A helix-bundle binder against the bacterial ribosomal protein bS6

How does a small protein hold on to a surface that is greasy in one place and charged in the next? That is the problem posed by bS6, a protein of the small subunit of the bacterial ribosome. The site is built mostly from strands. Valines, isoleucines and leucines offer a water-shy surface, while aspartates, glutamates, arginines and lysines of both charges sit among and around them. A binder must cover the first group without stranding the second. The binder here is a 73-residue bundle of helices, and substitutions are tried on it in turn, each on the best design so far, the parent sequence. The structures are models, and whether a substitution strengthens, weakens or preserves binding is likewise computed, not measured.

The target sequence: MPKLKNKKTIKKVAKVEAQPIELRGYDAVVIVSSKVKSEKRLEVIEGIKKVIEKLGGKLNKTDEMGLRDLAYTIAGEQSGWYAGLEVVLNPLTCAKFEESLKQNKNILRHLLIKK
The starting binder, which is the first parent sequence: GQEEEAEALIEAARALLERRERQATSPEEKAIIRRFIASARSIYRPGMTEEELRREMQEYFEEVEELLEELEQ

This is the structural model for those sequences.
């Protein structure tokens, strides 16, 4: 009666280096040009949301903060429309997201903070 | 120039901190956040690049979170 099992735990090393990527939360503020009419401002936010979704992330919340005076005039503008965003992104796509914001002519400035 | 860019970023940081202050529920948390709002201009030093300023802002917000977490313990 053979009955031996050679018991060597061979841990299969997953060759998958995890994309070490958990999605992370980010807080952001964007300052939208006052030249964008009030009825078009949500279209700017929708465009941002689509970029986030293309990067595999999600826009969880938009907090409209209203028009505020700018500290100095930018391109003839004395005010901007501020919006707070709660975003979930892969950290590896964060730079691409920020570049898209910089290229958007309707966004005067942005700030993105990791949570 | 650079100073106007820095001021715009600092105002964005203050706006984000003001939002966090409104969300905080305890007077102690609000007091911490108010101190950081009041000091936000100090993040910028003449000669900083935009990249340096954004990095310092990230660290500034991390310090806020550390202090708030210590309060909750």
């Amino acid at each position: 009666m053979p009955k031996l099992k050679n018991k060597k735990t061979i841990k299969k090393v997953a060759k998958v280096e995890a994309q070490p990527i958990e999605l992370r939360g980010y807080d952001a503020v964007v300052i939208v040009s006052s030249k964008v009419k009030s009825e078009k401002r949500l279209e700017v936010i929708e465009g941002i949301k689509k970029v986030i979704e293309k990067l595999g992330g999600k826009l969880n919340k938009t907090d409209e903060m209203g028009l505020r005076d700018l500290a100095y005039t930018i391109a003839g503008e004395q005010s901007g429309w501020y919006a707070g965003l709660e975003v979930v992104l892969n950290p590896l796509t964060c730079a691409k997201f920020e570049e898209s914001l910089k290229q958007n002519k309707n966004i005067l400035r942005h700030l993105l903070i990791k949570k | 120039g650079q100073e106007e860019e820095a001021e715009a970023l600092i105002e964005a940081a203050r706006a984000l901190l003001e939002r966090r202050e409104r969300q905080a529920t305890s007077p102690e948390e609000k007091a911490i956040i108010r101190r950081f709002i009041a000091s936000a201009r100090s993040i910028y030093r003449p000669g900083m690049t935009e990249e340096e300023l954004r990095r310092e802002m990230q660290e500034y917000f991390e310090e806020v979170e550390e202090l708030l977490e210590e309060l909750e313990q």

In the starting model, the binder's first helix makes most of the contacts and its third helix makes the rest. On the target, V29, I31, L111 and I113 are greasy, D27, D63 and E86 are acidic, and R68 and R109 are basic.

Begin on the third helix, where the binder's F61 rests on the target's I113. Would the variant with F to L at position 61 bind the target less well than the parent sequence? Yes, far less well by prediction, so the parent stays. L61 still touches I113, and the binder's A12 and L16 both gain V29, but R19 loses its salt bridge with D63. Leucine is smaller than phenylalanine and has no aromatic ring, which may be why it is a poor replacement.

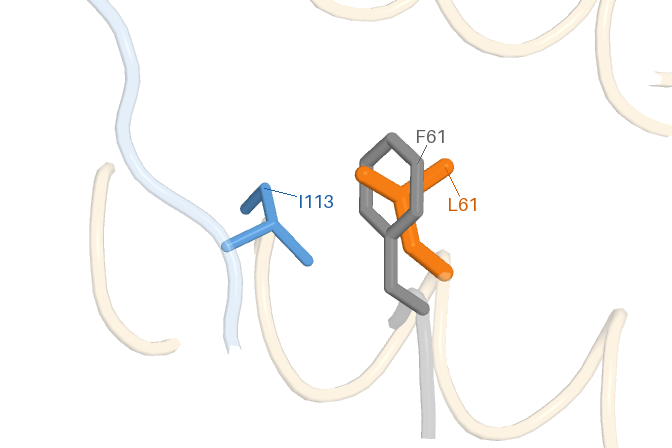
F to L at position 61, with the old side chain in gray, the new one in orange and the target's I113 in blue. Dashes in these pictures mark polar contacts in a single prediction; the text counts only contacts that most of the models share.

The next trial changes two residues of that helix: R to S at position 54 and F to W at position 61. R54 makes a salt bridge with the target's E98 and a hydrogen bond to the backbone of H110, though it also lies near the like-charged K102. Please excuse the basic question, but what does this pair do to affinity for the target? It is expected to reduce it greatly, and the parent is kept. The model does not settle where either new side chain goes. Serine is short and uncharged, so it cannot replace arginine's salt bridge, but the pair does not show how much of the loss belongs to each substitution.

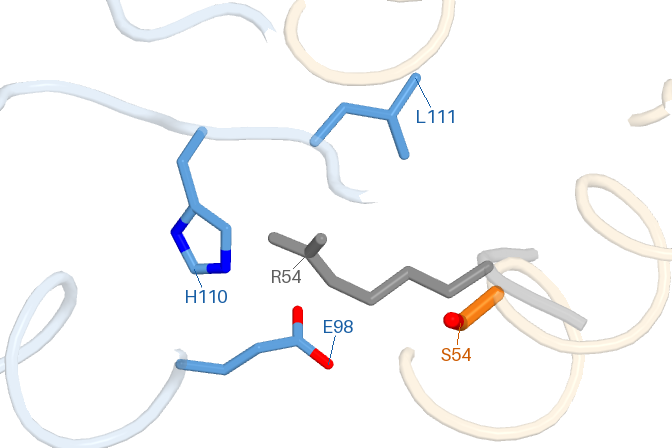
R to S at position 54, near E98, H110 and L111 of the target.

Now the first helix, with E to Q at position 5 and A to N at position 15. E5 has a salt bridge with the target's R109 and a backbone hydrogen bond to Y72, and A15 lies against Y82. Would you expect these two to help the binder engage the target? No, they should hinder it badly, and the parent stands. Q5 still touches R109, and N15 touches M65 and Y82 and hydrogen-bonds to R68. Contacts are gained, then, and the binding is still predicted to be much poorer. One plausible cost is that glutamine carries no charge to pair with R109, though asparagine's part cannot be separated out.

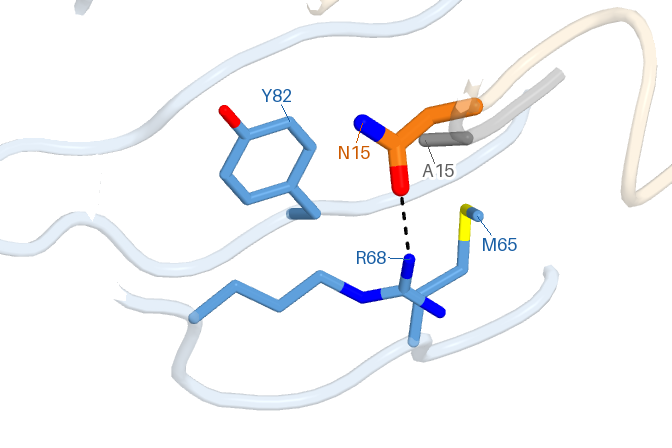
A to N at position 15, beside M65, R68 and Y82 of the target.

One turn of helix beyond A12 comes L16, which touches the target's D27 and I113. The trial makes it arginine, L to R at position 16, together with F to M at position 61. Would this variant bind less well than the parent sequence? Yes, much less well, according to the prediction, and it is not adopted. R16 forms a salt bridge with D27 but no longer touches I113, while R20 loses its own salt bridge with D27. M61 keeps I113. Perhaps a charge is a poor exchange for a greasy side chain here, but F61 has changed too.

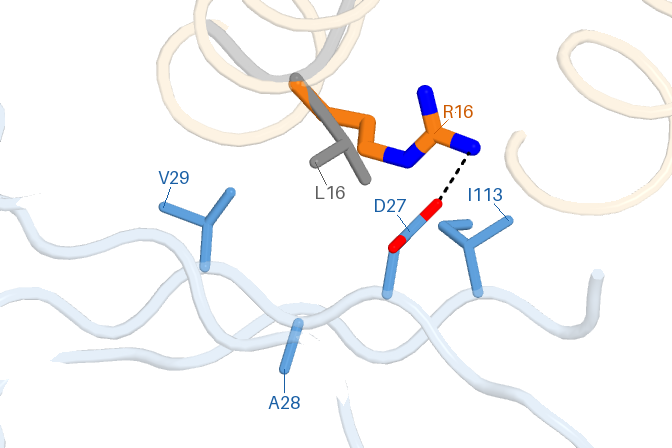
L to R at position 16, near D27, A28, V29 and I113 of the target.

E18, also on the first helix, forms a salt bridge with the target's R68. What, then, does E to K at position 18 do to affinity, if so simple a question is allowed? It lowers it, by prediction, and the parent is unchanged. K18 now sits close to R68, positive beside positive. Repulsion is the likely reason, and this substitution is made alone.

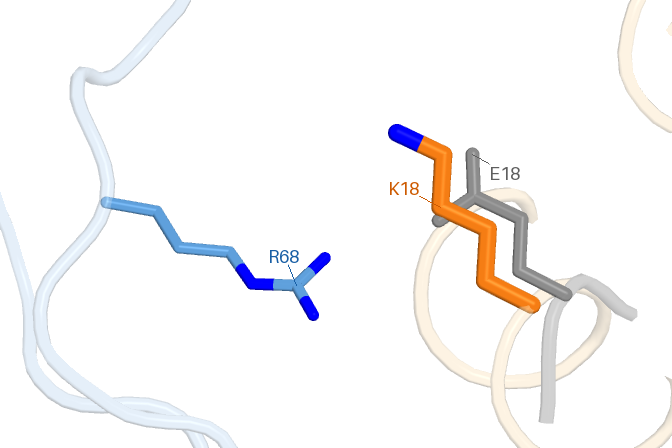
E to K at position 18, facing the target's R68.

Two polar contacts go at once in the next trial: E to S at position 4 and R to N at position 20. E4 touches the target's Y72 and gives it a backbone hydrogen bond, and R20 has a salt bridge with D27. Would you expect the change to help the binder engage its target? No, engagement seems unaffected in the model, and the parent is retained. S4 still touches Y72 but without the hydrogen bond, and N20 finds no lasting partner. A12 gains V29. The lost polar contacts may be worth little, or small gains may offset them; the contacts do not say which.

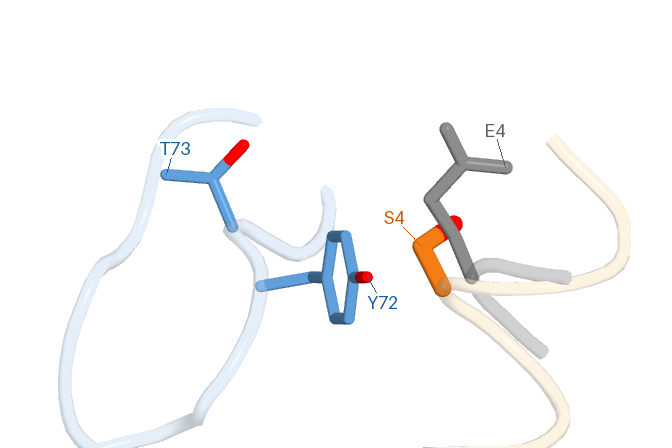
E to S at position 4, beside Y72 and T73 of the target.

What if position 18 becomes greasy instead of positive? The trial is E to I at position 18, which gives up the salt bridge with R68, along with F to Y at position 61, where the ring rests on I113. Would the variant bind the target less well than the parent sequence? Yes, less well by the computed ranking, so it goes no further. I18 reaches M65, and Y61 stays on I113 while adding a hydrogen bond to D27, but R20 loses its salt bridge with D27. Isoleucine cannot answer the charge on R68, which may account for part of the loss.

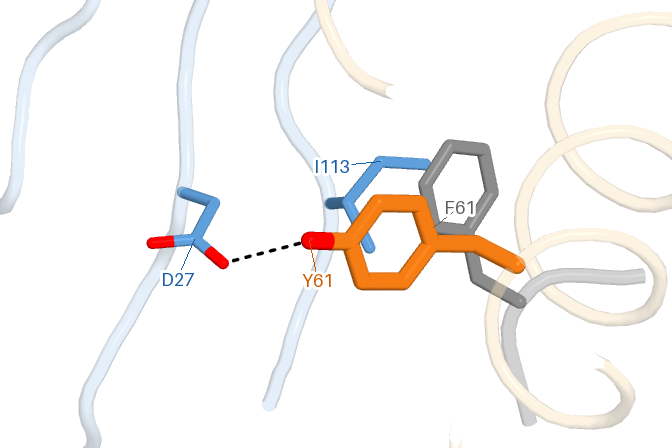
F to Y at position 61, near D27 and I113 of the target.

Return to L16, against D27 and I113, and try another greasy residue. What does L to M at position 16 do to affinity? It is predicted to raise it, and this variant becomes the new parent sequence. M16 touches D27, A28, V29, L111 and I113, and A12 now meets V29 as well, although E4 loses its backbone hydrogen bond to Y72. Methionine is longer and more flexible than leucine, which probably lets it cover more of the greasy surface.

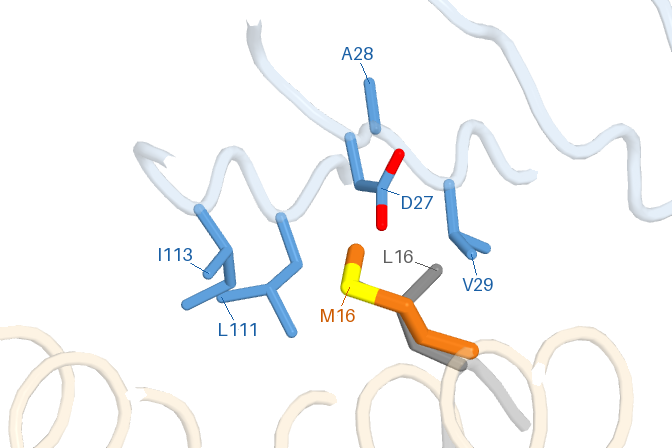
L to M at position 16, among D27, A28, V29, L111 and I113 of the target.

Two small alanines of the first helix come next. A12 touches V29 and L111, and A15 touches M65 and Y82. Would you expect A to L at position 12 with V at position 15 in place of A to help this binder? Yes, the pair should help, and it is carried forward into the parent. L12 now meets V29, I31, Y82, R109, H110 and L111, and V15 adds V29 to its two earlier contacts. Larger greasy side chains likely bury more of the target's greasy surface, though the pair does not divide the credit.

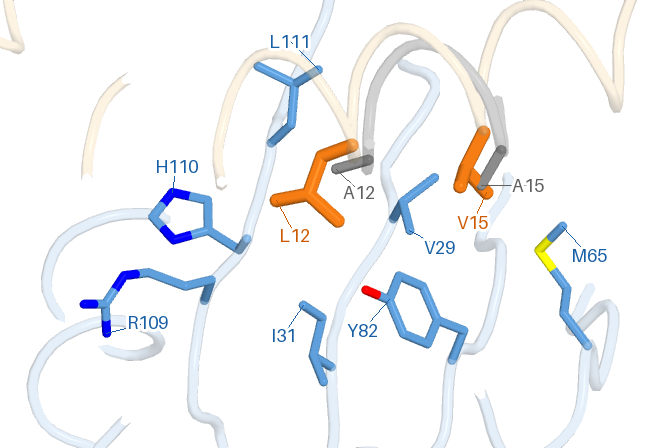
A to L at position 12 and A to V at position 15, near V29, I31, M65, Y82, R109, H110 and L111 of the target.

On the third helix, M57 lies on the target's L111, while E66 has no steady contact. Would a variant with M to L at position 57 and E to R at position 66 bind less well than the parent sequence? No, about as well in the prediction, and the parent is kept. L57 makes only light contact with L111 and I113, R66 still finds nothing steady, and E50 loses a salt bridge with K102. Leucine and methionine are both greasy and of similar size, which may be why so little changes.

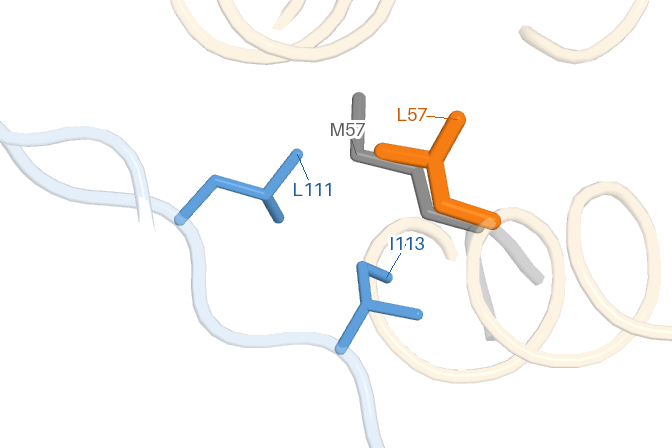
M to L at position 57, near L111 and I113 of the target.

E11 makes only light contact with the target's Y82. A plain question again: what does E to D at position 11 do to affinity? By prediction it leaves it alone, and the parent stays. D11 touches A71 and hydrogen-bonds to Y82. The contacts look better than before, and they do not explain why the binding is not predicted to improve.

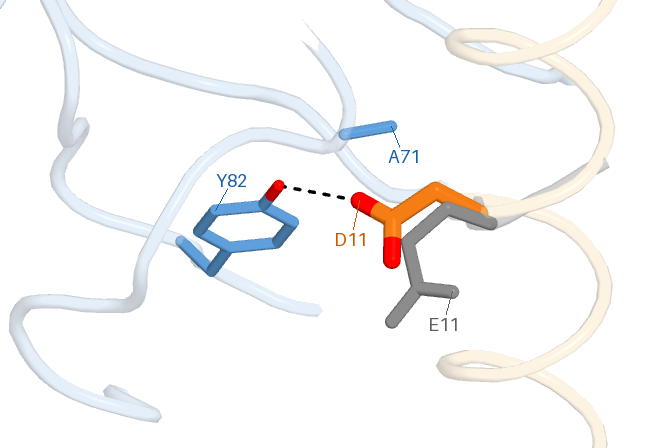
E to D at position 11, beside A71 and Y82 of the target.

E4 now touches Y72 through its side chain alone. Would E to L at position 4 be expected to help engagement? No, the model sees no real difference, and the substitution is not carried forward. L4 touches Y72 just as E4 does. It seems that this contact does not depend on a charge.

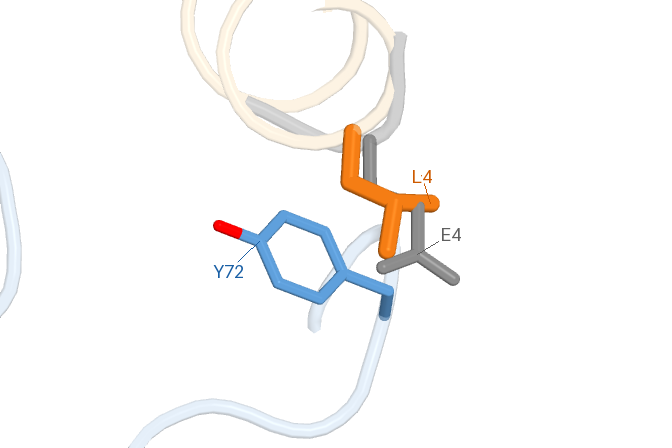
E to L at position 4, against the target's Y72.

If larger side chains can help on this helix, how large may they be? A8 touches Y72, and V15 touches V29, M65 and Y82. Would the variant with A to M at position 8 and V to W at position 15 bind less well than the parent sequence? Yes, less well by prediction, and the parent holds. M8 gathers L70, A71, I74 and R109, while W15 gains R68 and G84 but gives up Y82. Elsewhere R19 loses M65, and R22 loses a salt bridge with D63. Tryptophan is much bulkier than valine and may crowd its neighbors, though M8 could share the blame.

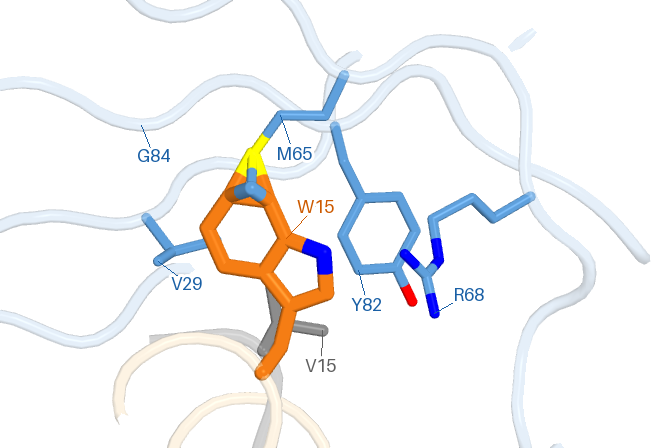
V to W at position 15, near V29, M65, R68, Y82 and G84 of the target.

Could a charge serve at position 15, with R68 so near? The trial sets V to E there, with A to R at position 13, where the alanine only grazes L111. What does the pair do to affinity? It is expected to reduce it, and the parent does not change. E15 does form a salt bridge with R68 and keeps M65 and Y82, but it loses V29, and R13 does no more than A13 did. A charged side chain is probably a poor match for the greasy part of this surface.

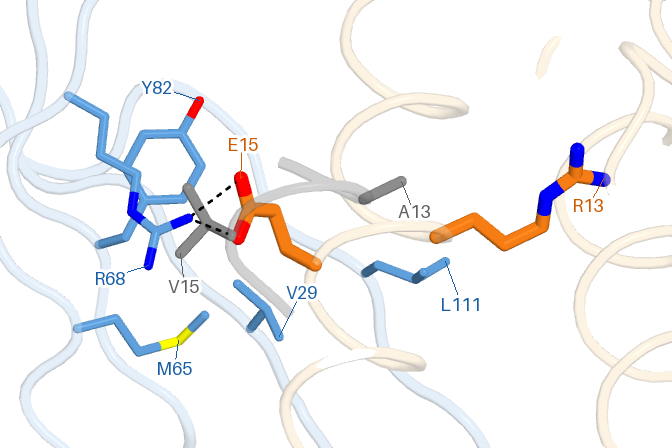
V to E at position 15 and A to R at position 13, near V29, M65, R68, Y82 and L111 of the target.

R19 is well occupied: it touches D63, M65 and G84 and forms salt bridges with D63 and E86. Its neighbor E18 now only brushes R68. Would you expect E to Q at position 18 with R to L at position 19 to help the binder? No, binding is predicted to stay about level, and the parent is retained. Q18 still brushes R68, and L19 keeps D63 and M65. Salt bridges from R22 to D63 and from E50 to K102 are lost as well. Leucine's greasy contact with M65 may make up for some of the missing charge pairs.

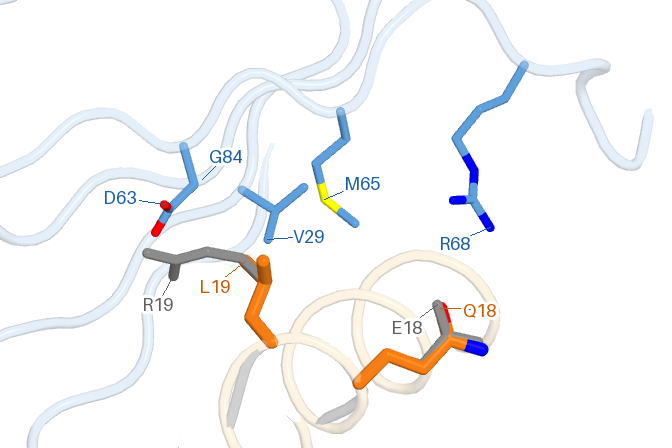
R to L at position 19 and E to Q at position 18, near V29, D63, M65, R68 and G84 of the target, with the old binder laid onto the new pose.

L12 touches V29, I31, Y82, R109, H110 and L111, and E11 lightly meets Y82. Would the variant with L to Y at position 12 and E to L at position 11 bind the target less well than the parent sequence? Yes, the prediction is for weaker binding, and the parent remains. Y12 loses V29 and H110, and L11 touches A71. V15 also loses V29, and R20 its salt bridge with D27, while Q23 gains a hydrogen bond to E86. Tyrosine is bulkier and more polar than leucine, which may suit this greasy spot less well, but E11 has changed too.

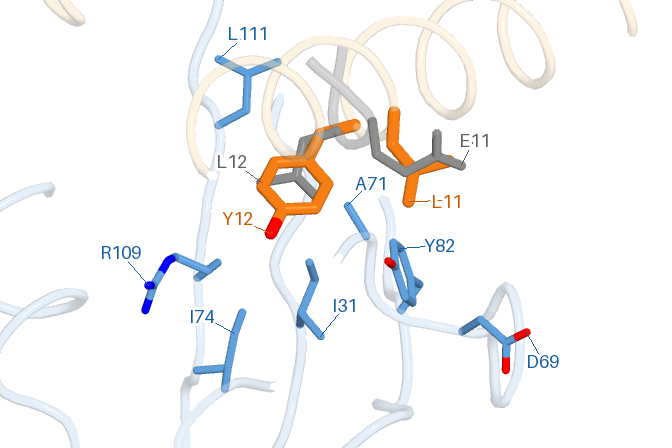
L to Y at position 12 and E to L at position 11, near I31, D69, A71, I74, Y82, R109 and L111 of the target.

Now take A8, which touches Y72, and R19, with its salt bridges to D63 and E86, and make both isoleucine. What do A to I at position 8 and R to I at position 19 do to affinity? Together they are predicted to raise it, and the variant becomes the parent sequence. I8 touches A71, I74 and R109, and I19 keeps D63 and M65. R22 now touches M65 too. The price is the salt bridges of R19, and also those of R22 with D63, E50 with K102 and R54 with E98. Added greasy contact probably outweighs them, though neither isoleucine can claim the gain alone.

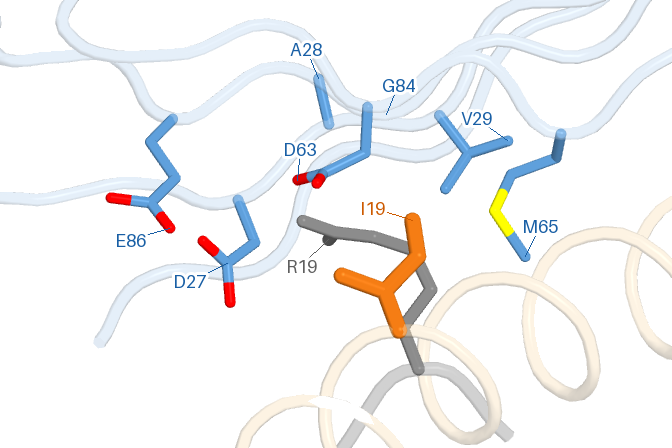
R to I at position 19, near D27, A28, V29, D63, M65, G84 and E86 of the target.

Finally, go back to the third helix, where M57 touches L111 and F61 touches I113. Would you expect M to L at position 57 with F to Y at position 61 to help engagement? No, engagement seems unaffected in the model, and the parent stands. L57 keeps L111, and Y61 keeps I113 and adds a hydrogen bond to D27, while R20 loses its salt bridge with D27. One polar contact may simply replace another.

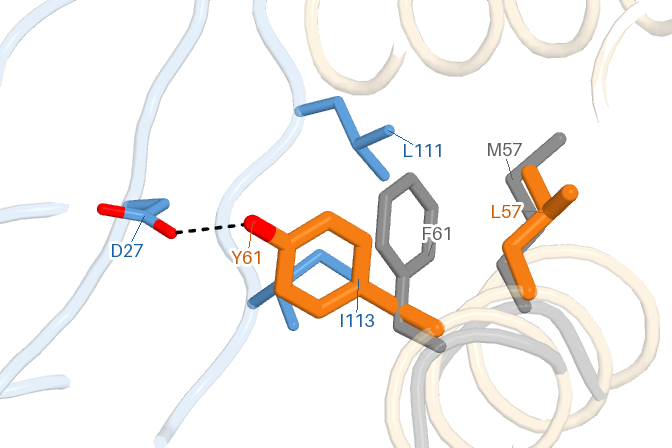
F to Y at position 61 and M to L at position 57, near D27, L111 and I113 of the target.

The best design overall is therefore the parent sequence that has I8, L12, V15, M16 and I19. It is predicted to bind far better than the starting design.

The final binder sequence: GQEEEAEILIELARVMLEIRERQATSPEEKAIIRRFIASARSIYRPGMTEEELRREMQEYFEEVEELLEELEQ

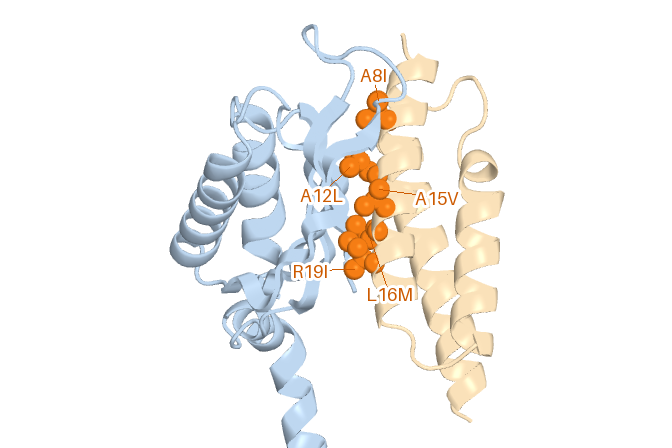
The whole final complex, with the target in pale blue, the binder in pale orange and the side chains that differ from the start as orange spheres.

What does this target want from a binder? The predictions favor a first helix with a continuous greasy face. Position 16 is the clearest case, since methionine alone improves on leucine there. Leucine at position 12 and valine at 15 arrive together, as do isoleucine at 8 and 19, so their separate shares are unknown. Size has limits: the variants with tyrosine at 12 or tryptophan at 15 fall back, each with a second substitution present. Polar or charged residues at 15 and 16 also appear only in weaker variants, even where they gain a hydrogen bond or a salt bridge.

On the third helix, position 61 favors phenylalanine. Leucine alone is much worse there, while tyrosine is tolerated in one pairing and not in another. Position 57 seems to accept either methionine or leucine.

Charge matters most clearly at position 18, where a positive residue facing R68 should be avoided; glutamate is a sound choice, and glutamine appears tolerable. Keeping E5 near R109 and R54 near the backbone of H110 is prudent, though neither is tested alone. Positions 4 and 11 are more forgiving, and the salt bridge from R20 to D27 may be dispensable. The broad lesson, still only a predicted one, is to cover the greasy strands first, with side chains that fit, and then to place charges opposite their partners at the sites that call for them.